The target was FMN-dependent NADPH-azoreductase from Bacilli.

Target sequence: MNILVLSGSNAGSKTRIATTLLKEKLQRQYSGENIDYINLQDVSLPFSDGRNYMDYGGDATEVLTKIMEADVLFIGSPIFQASMPAPLKNVFDLLPQNALEDKTVSMLITAGSDKHFLIPEYNYKPVLSYLKANIVPRYVFILDTNFQDGQLLGDDVDMRLDRLIDDTMVLSRTYQDIRAEKDAQFGF

Starting minibinder sequence: SMTEDEMVELVEKMFSRMETAIEKKKARIIHDNEGGKSPAEKQQAIADLKEDYAQKFIKNARLLFENNGGDMDLLDAVLARLLPKLN

In silico complex, binder last:
Amino acid sequence: MNILVLSGSNAGSKTRIATTLLKEKLQRQYSGENIDYINLQDVSLPFSDGRNYMDYGGDATEVLTKIMEADVLFIGSPIFQASMPAPLKNVFDLLPQNALEDKTVSMLITAGSDKHFLIPEYNYKPVLSYLKANIVPRYVFILDTNFQDGQLLGDDVDMRLDRLIDDTMVLSRTYQDIRAEKDAQFGF
Amino acid sequence: SMTEDEMVELVEKMFSRMETAIEKKKARIIHDNEGGKSPAEKQQAIADLKEDYAQKFIKNARLLFENNGGDMDLLDAVLARLLPKLN
């Protein structure tokens, strides 16, 4: 199975810290799987101009083909201006129609205030649903107060990350197994 | 027995599943830097992939209609609508 962890911010460190910990947990728990990590801070993507995603070249080719190859997508993201950051939205704008079909997608959100806890429901999930993702219902929500001296602290955060991984991988394996059986009946 | 509407719906579903399979394999072809293929060779591999899938899809859709007594002119119209979407 192809697993991608995507850090969806080009600014700050908290989302990178949280998604790096998530990636390390995946590497220990699912060492037999292909696990990739992309941080949008490390890439230069053009704004979408309506071209096919294969025609942009450069960093766009790597980012977009990794998403298209993935069976599982973990999206890490801060909340900027009550929504997803512009760089993350641009990734979705660069993708073709139905790009997340058959993919299991889960979210790891960092925020300065718990007043934003519904933003993933109203801003992220509609975009993911339009792209046909199988969305894991529970997301992990991490506050600035969970970070100290550049480290993510708290046994409950650690346990919530383990739960996110388990929920995501159970859904993905179940979906992929049943879908593969059905597609084989069509000759695919 | 399957109605003509049900047959058309199933053909459309087969096509959608084929599109998903093609897109995933296209991404693998483009990303494969270890195969040593040029951009032109990758473009040809994608074209060959689409043609192979299209032939399987047409064959299986025709069998579905034939086995269920479907109108083959209707199927031809459905295929004419769907197949251009592979481009």

All structures and outcomes here were predicted by a model rather than measured, and real binding may differ.

## Mutant 1: A21→L

The A21→L variant of the binder was predicted to gain a great deal of affinity over the starting design. Alanine, on helix 1, had made no steady contact with the target, whereas leucine reached target D183 and F188. The longer nonpolar side chain probably filled empty space beside the F188 ring. Next door, binder T20 gained a hydrogen bond to target E101. This mutant became the running best.

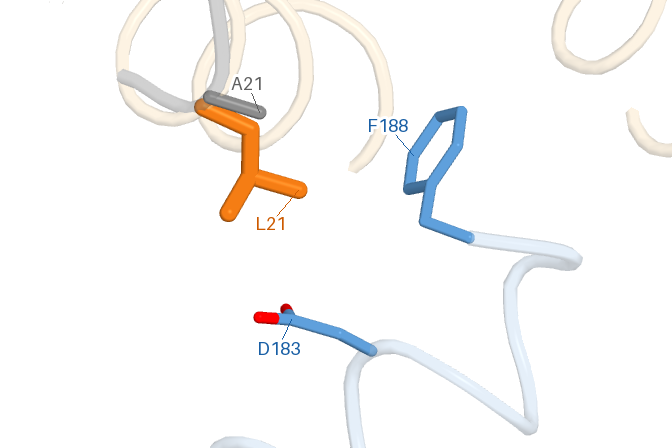
A21→L beside target D183 and F188, with the old side chain in gray, the new one in orange and target residues in blue. Each close-up shows one of several predicted models, with close polar atoms joined by dashes; the description keeps to bonds found in a majority of the models.

## Mutant 2: K24→F

Taken on its own, K24→F appeared to disfavor binding in the model. The helix 1 lysine had rested against target E69 and formed a salt bridge with D71. Phenylalanine instead lay against target M68, E101 and D102, and binder R17 lost its salt bridge to E101. Trading a positive charge for a nonpolar ring probably suited this acidic patch poorly. K24 was kept.

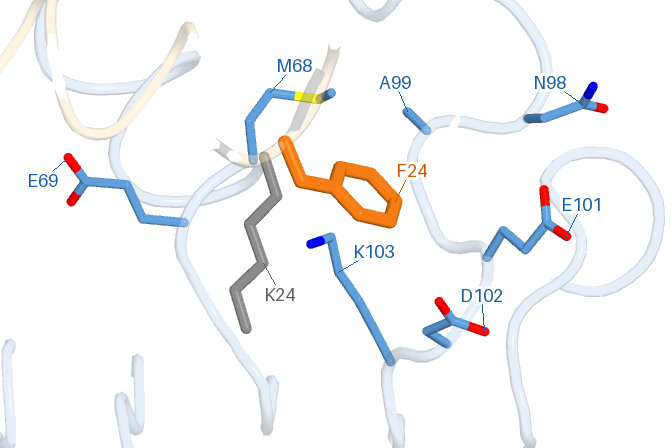
K24→F among target residues including M68, E69, E101 and D102.

## Mutant 3: Y53→F

With Y53→F, the binder was predicted to grip the target about as well as the running best did. Either ring at this helix 2 position packed against target F188, which suggested that the tyrosine hydroxyl contributed little. The change was not carried forward.

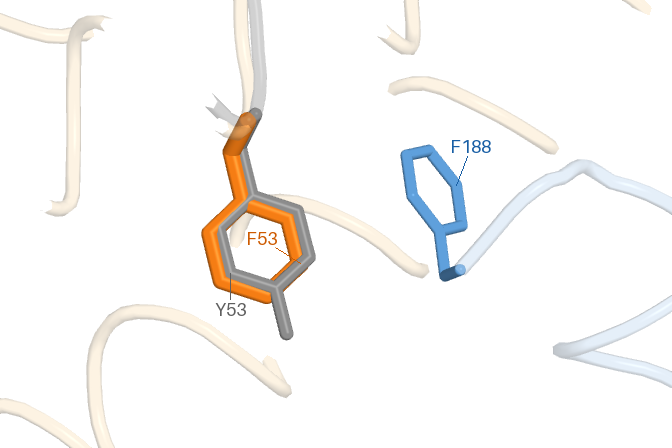
Binder Y53→F next to target F188.

## Mutant 4: A27→K

With A27→K in place, modelled binding was far weaker than for the running best. The helix 1 alanine had sat against target T65 and M68, and lysine kept only the M68 contact. Along the same helix, binder R17 and T20 lost their polar links to target E101, and binder K24 lost its salt bridge to target D71. A long, charged side chain in a space suited to a methyl group may have displaced the helix. A27 stayed.

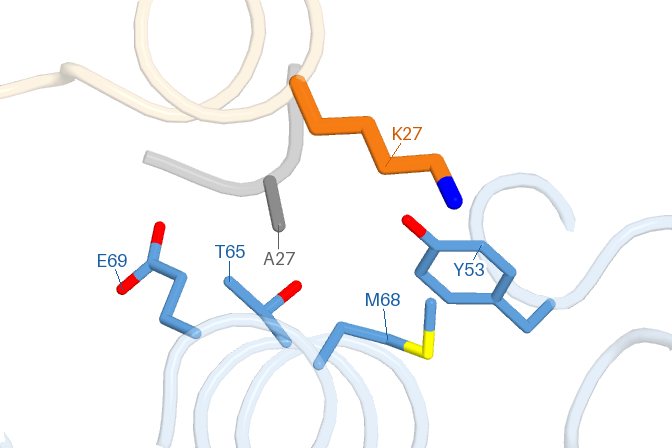
A27→K with target Y53, T65, M68 and E69.

## Mutant 5: K26→M, R28→G and K56→R

Introducing K26→M, R28→G and K56→R gave an improvement in predicted binding. On helix 1, methionine packed against target M54 as lysine had, offering a nonpolar partner, while glycine gave up most of arginine's contact with target E69. On helix 2, K56 had leaned on target F188, whereas R56 hydrogen-bonded to the backbone of target G187. Binder E23 also gained a hydrogen bond to target Y53. The benefit could not be assigned to any single change, and all three joined L21 in the running best.

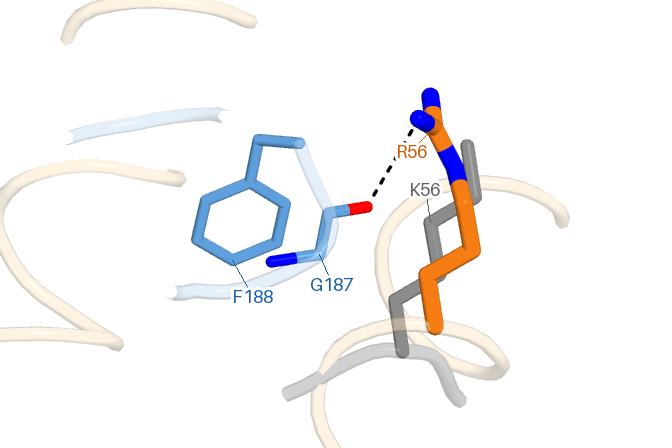
K56→R beside target G187 and F188.

## Mutant 6: L21→G, A27→D and I30→T

The variant carrying L21→G, A27→D and I30→T lost much of its predicted affinity. In the running best, these helix 1 residues had met the target at D183 and F188 (L21), M68 and E69 (A27), and M54 and T65 (I30). The model could not place the mutant reliably, so its new contacts were unknown. Reduced nonpolar packing and a negative charge near target E69 were both plausible causes. None of the changes was kept.

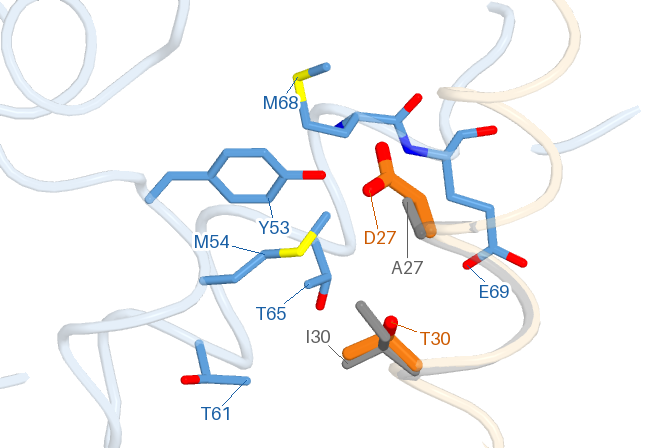
A27→D and I30→T laid onto the earlier design's pose, with target residues including M54, T65, M68 and E69.

## Mutant 7: L10→I

By itself, L10→I appeared binding-neutral in the prediction. The helix 1 leucine had packed against target F186, which isoleucine only grazed, while binder H31 picked up a hydrogen bond to target E62. Either the leucine contact mattered little or the two shifts offset each other. The running best retained L10.

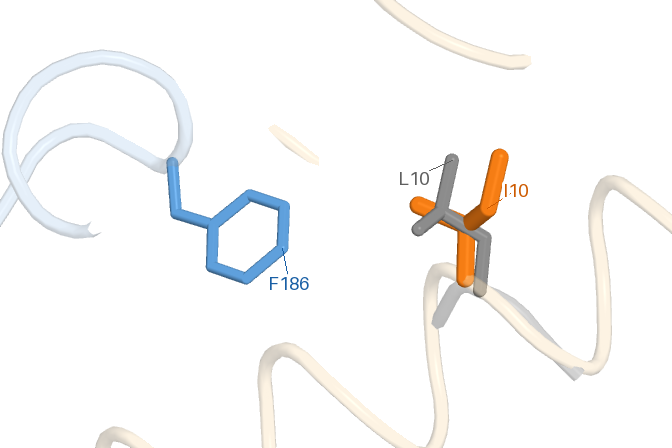
L10→I near target F186.

## Mutant 8: M14→I, T20→H and R56→K

With M14→I, T20→H and R56→K, the binder was expected to grip the target far worse. I14 kept methionine's contact with target F186 and added F188. Where T20 had hydrogen-bonded to target E101, histidine bonded to that residue's backbone and to D102. K56 lost arginine's hydrogen bond to target G187 and only skimmed the end of the target chain.

Binder N60 gained a hydrogen bond to the backbone of target F186, but binder L10 and R17 no longer packed against F186, and binder F57 came away from target F188. Looser packing around these rings may have outweighed the new bonds, though no change was isolated. The running best stood.

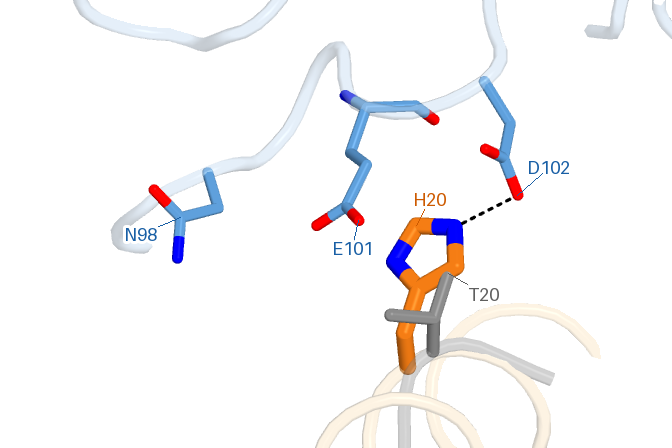
T20→H with target N98, E101 and D102.

## Mutant 9: P39→A

With P39→A in place, computed binding was about the same as for the running best. Neither proline nor alanine at this helix 2 position touched the target consistently, so the change presumably had little bearing on the interface. It was not adopted.

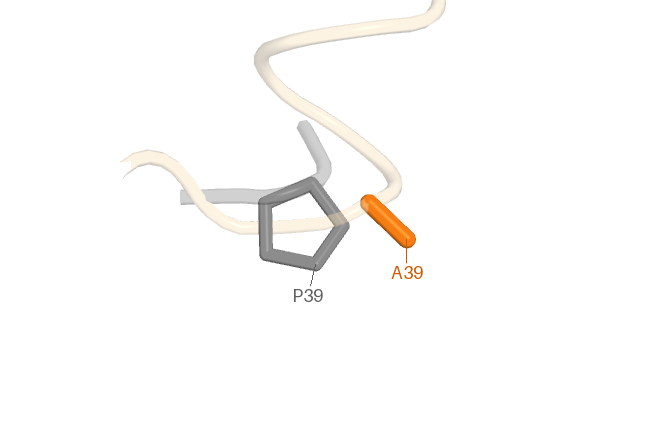
P39→A, with no target residue close enough to be drawn.

## Mutant 10: T20→Y

Introducing T20→Y brought a steep decline in predicted binding. Threonine had both packed against and hydrogen-bonded to target E101. Tyrosine bonded to the E101 backbone and spread across E101 and D102. Farther along helix 1, binder L21 lost target D183, binder A27 lost target M68, and binder K24 came near the like charge of target K103. The rigid ring probably disturbed the seating of the helix, at a cost that new contacts with target T65 and E69 did not repay. T20 was retained.

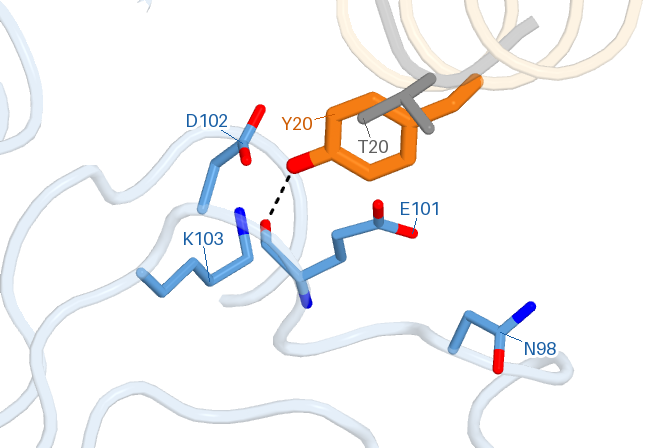
T20→Y among target N98, E101, D102 and K103.

## Mutant 11: F57→Y

The F57→Y variant was predicted to lose affinity. Phenylalanine, on helix 2, had rested on target F188, and tyrosine touched F186 as well. Binder M14 and H31 also gained contacts, but binder L10 and R17 lost their packing against target F186, and R17 lost its salt bridge to target E101. The added hydroxyl may have rearranged a closely fitted nonpolar cluster. F57 stayed.

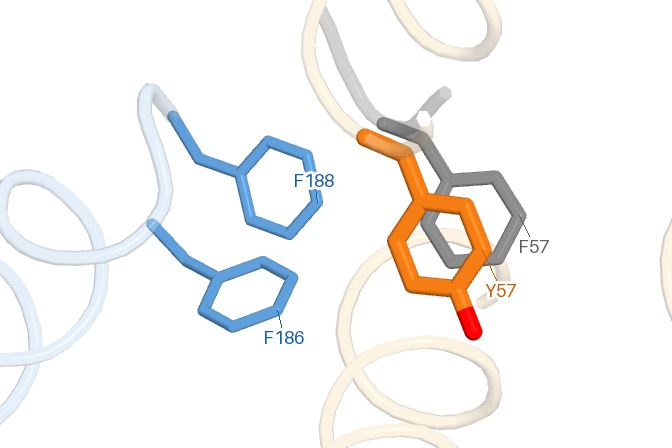
F57→Y beside target F186 and F188.

## Mutant 12: L10→E, L21→M and Y53→A

Taken together, L10→E, L21→M and Y53→A appeared to disfavor binding strongly in the model. Binder L10 had contacted target F186, while binder L21 and Y53 had both met target F188. No dependable bound structure emerged for the mutant. Placing a charge beside one target ring while removing an aromatic partner from the other could explain the loss, but the individual effects, including that of methionine, were unresolved. The changes were dropped.

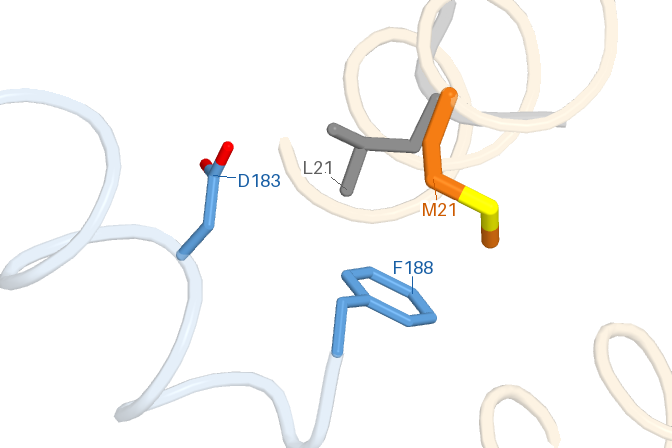
L21→M with target D183 and F188.

## Mutant 13: K13→Y

With K13→Y, the binder was predicted to grip the target better. In the running best, this helix 1 lysine had no lasting contact with the target. Tyrosine packed against target F186 and hydrogen-bonded to target R179, and binder N60 gained a hydrogen bond to the F186 backbone. An uncharged ring with a polar tip seemed well matched to a site offering both a phenylalanine and an arginine. Y13 was carried forward in the new running best.

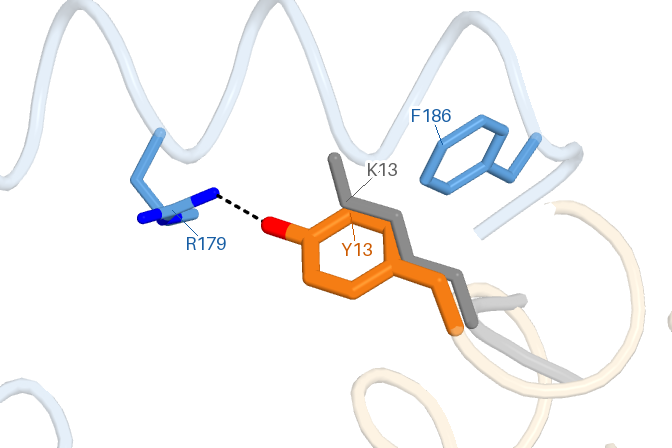
K13→Y next to target R179 and F186.

## Mutant 14: Y53→I

With Y53→I in place, predicted binding was weaker than for the running best. Isoleucine still touched target F188, as tyrosine had, but binder H31 lost its hydrogen bond to target T65, a shift the local contacts did not explain. Since phenylalanine had been tolerated here, a broad aromatic ring probably fitted F188 better than a shorter, branched side chain. Binder Y53 was kept.

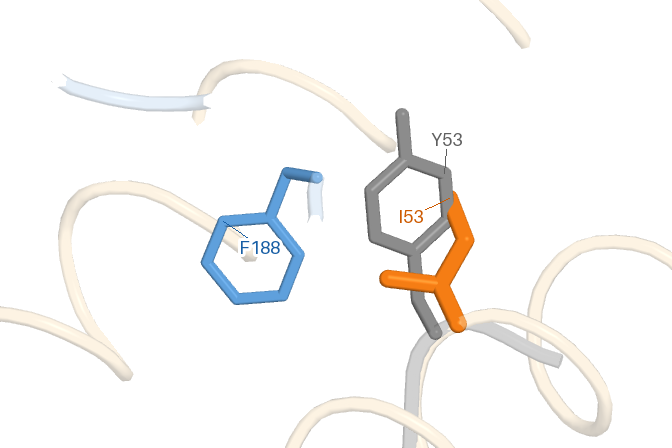
Binder Y53→I beside target F188.

## Mutant 15: L10→F, T20→N and H31→Y

Introducing L10→F, T20→N and H31→Y, all on helix 1, produced a decline in modelled binding. F10 still met target F186, and N20 preserved the hydrogen bond and packing with target E101. Y31 kept histidine's contact with target K66 and added E62, but lost the hydrogen bond to T65.

Binder Y13 and R17 also stopped packing against target F186, and R17 lost its salt bridge to E101, while binder M14 and F57 gained contacts with the target's rings. Crowding near F186 or the missing T65 bond may have been responsible, but the changes were not tested separately. None was adopted.

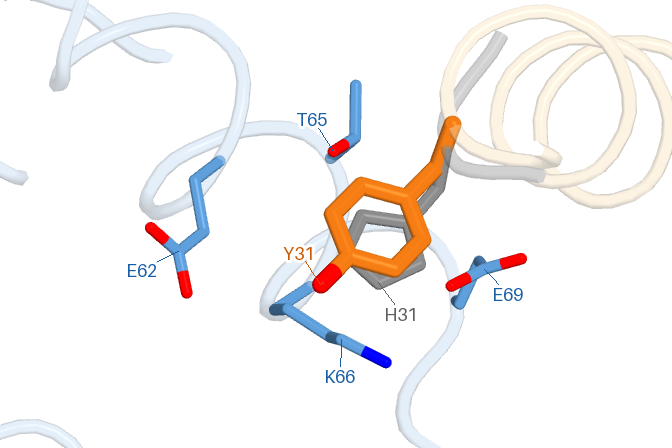
H31→Y with target E62, T65, K66 and E69.

## Mutant 16: T20→R, E23→I and N60→E

The variant with T20→R, E23→I and N60→E roughly kept its predicted affinity. R20 replaced threonine's hydrogen bond to target E101 with a salt bridge and also bonded to the backbone of target N98. I23 lost glutamate's hydrogen bond to target Y53 and only brushed that residue and M68. On helix 2, E60 lay against target F186 and G187 without asparagine's bond to the F186 backbone. Binder R17 lost its salt bridge to E101.

Gains and losses may have cancelled. The result also suggested that position 20 could accommodate a large side chain if it was flexible and complemented the nearby negative charge. The running best was unchanged.

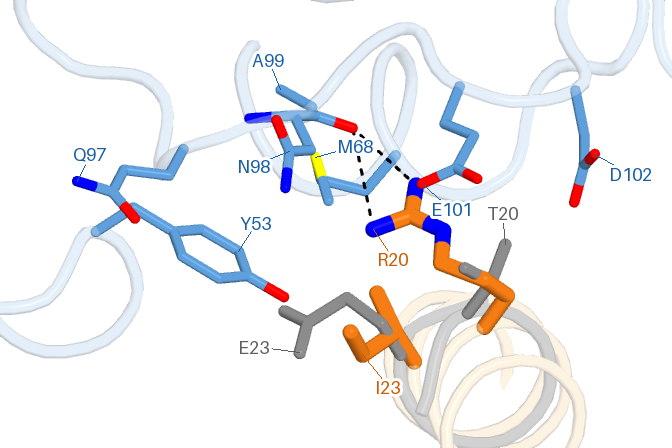
T20→R and E23→I among target residues including Y53, M68, N98 and E101.

## Mutant 17: Y13→E, M18→E and M26→F

As a set, Y13→E, M18→E and M26→F appeared highly unfavorable to predicted binding. On helix 1, Y13 had engaged target R179 and F186, M18 had packed against target F188, and M26 against target M54. The mutant's placement was too uncertain to read new contacts from it. Carboxylates beside the target's nonpolar rings were a likely liability, although a cost from the ring at position 26 could not be excluded. The changes were not kept.

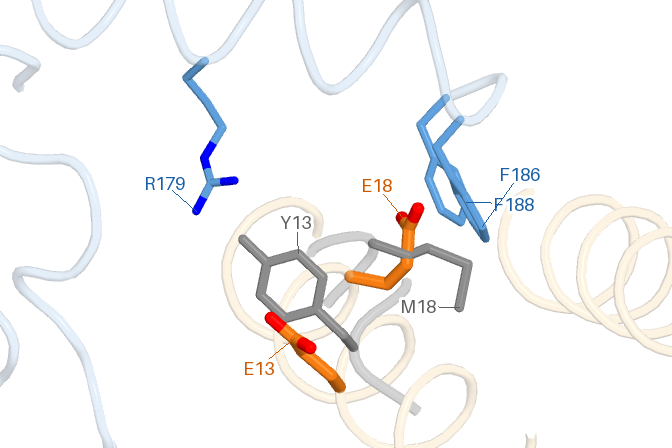
Y13→E and M18→E with target R179, F186 and F188.

## What the predictions favored

The overall best was mutant 13, which carried K13→Y, A21→L, K26→M, R28→G and K56→R. It was predicted to bind far better than the starting design, and its interface was modelled with confidence.

Final minibinder sequence: SMTEDEMVELVEYMFSRMETLIEKKMAGIIHDNEGGKSPAEKQQAIADLKEDYAQRFIKNARLLFENNGGDMDLLDAVLARLLPKLN

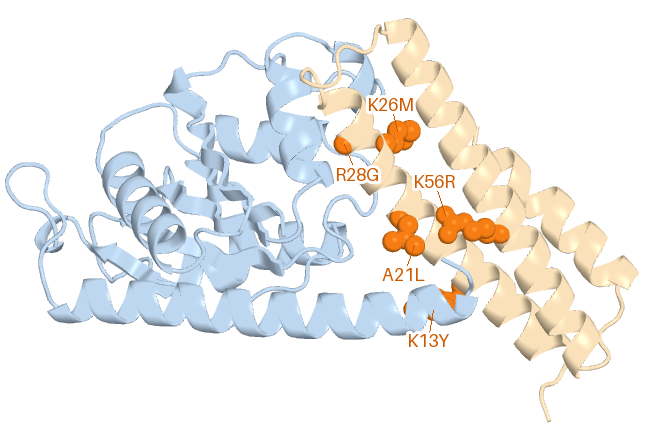
The whole final complex, with the target in pale blue, the binder in pale orange and the side chains that differ from the start as orange spheres.

The predictions favored a close, largely nonpolar fit around target F186 and F188. Binder L10, Y13, M14 and R17 met F186, while M18, L21, Y53 and F57 met F188. Single changes supported leucine at 21, tyrosine at 13, an aromatic ring at 53 and phenylalanine over tyrosine at 57. Binder R56 and N60 added hydrogen bonds to the neighboring target backbone, though neither was tested alone.

Facing the target's acidic residues, the favored side chains were positive or hydrogen-bonding. Binder R17 paired with target E101, D102 and D183, binder K24 with D71, and binder T20 with E101. Farther along helix 1, a small A27 sat against target T65, M68 and E69, binder M26 and I30 covered target M54, and binder E23 and H31 hydrogen-bonded to target Y53 and T65, respectively.

The predictions argued against tyrosine at binder position 20, phenylalanine at 24, lysine at 27 and isoleucine at 53. Acidic residues at 10, 13, 18 and 27 were also suspect, but appeared only alongside other changes. Added bulk was favored where it reached the target from a previously idle position, and was generally disfavored where it cost established salt bridges or packing.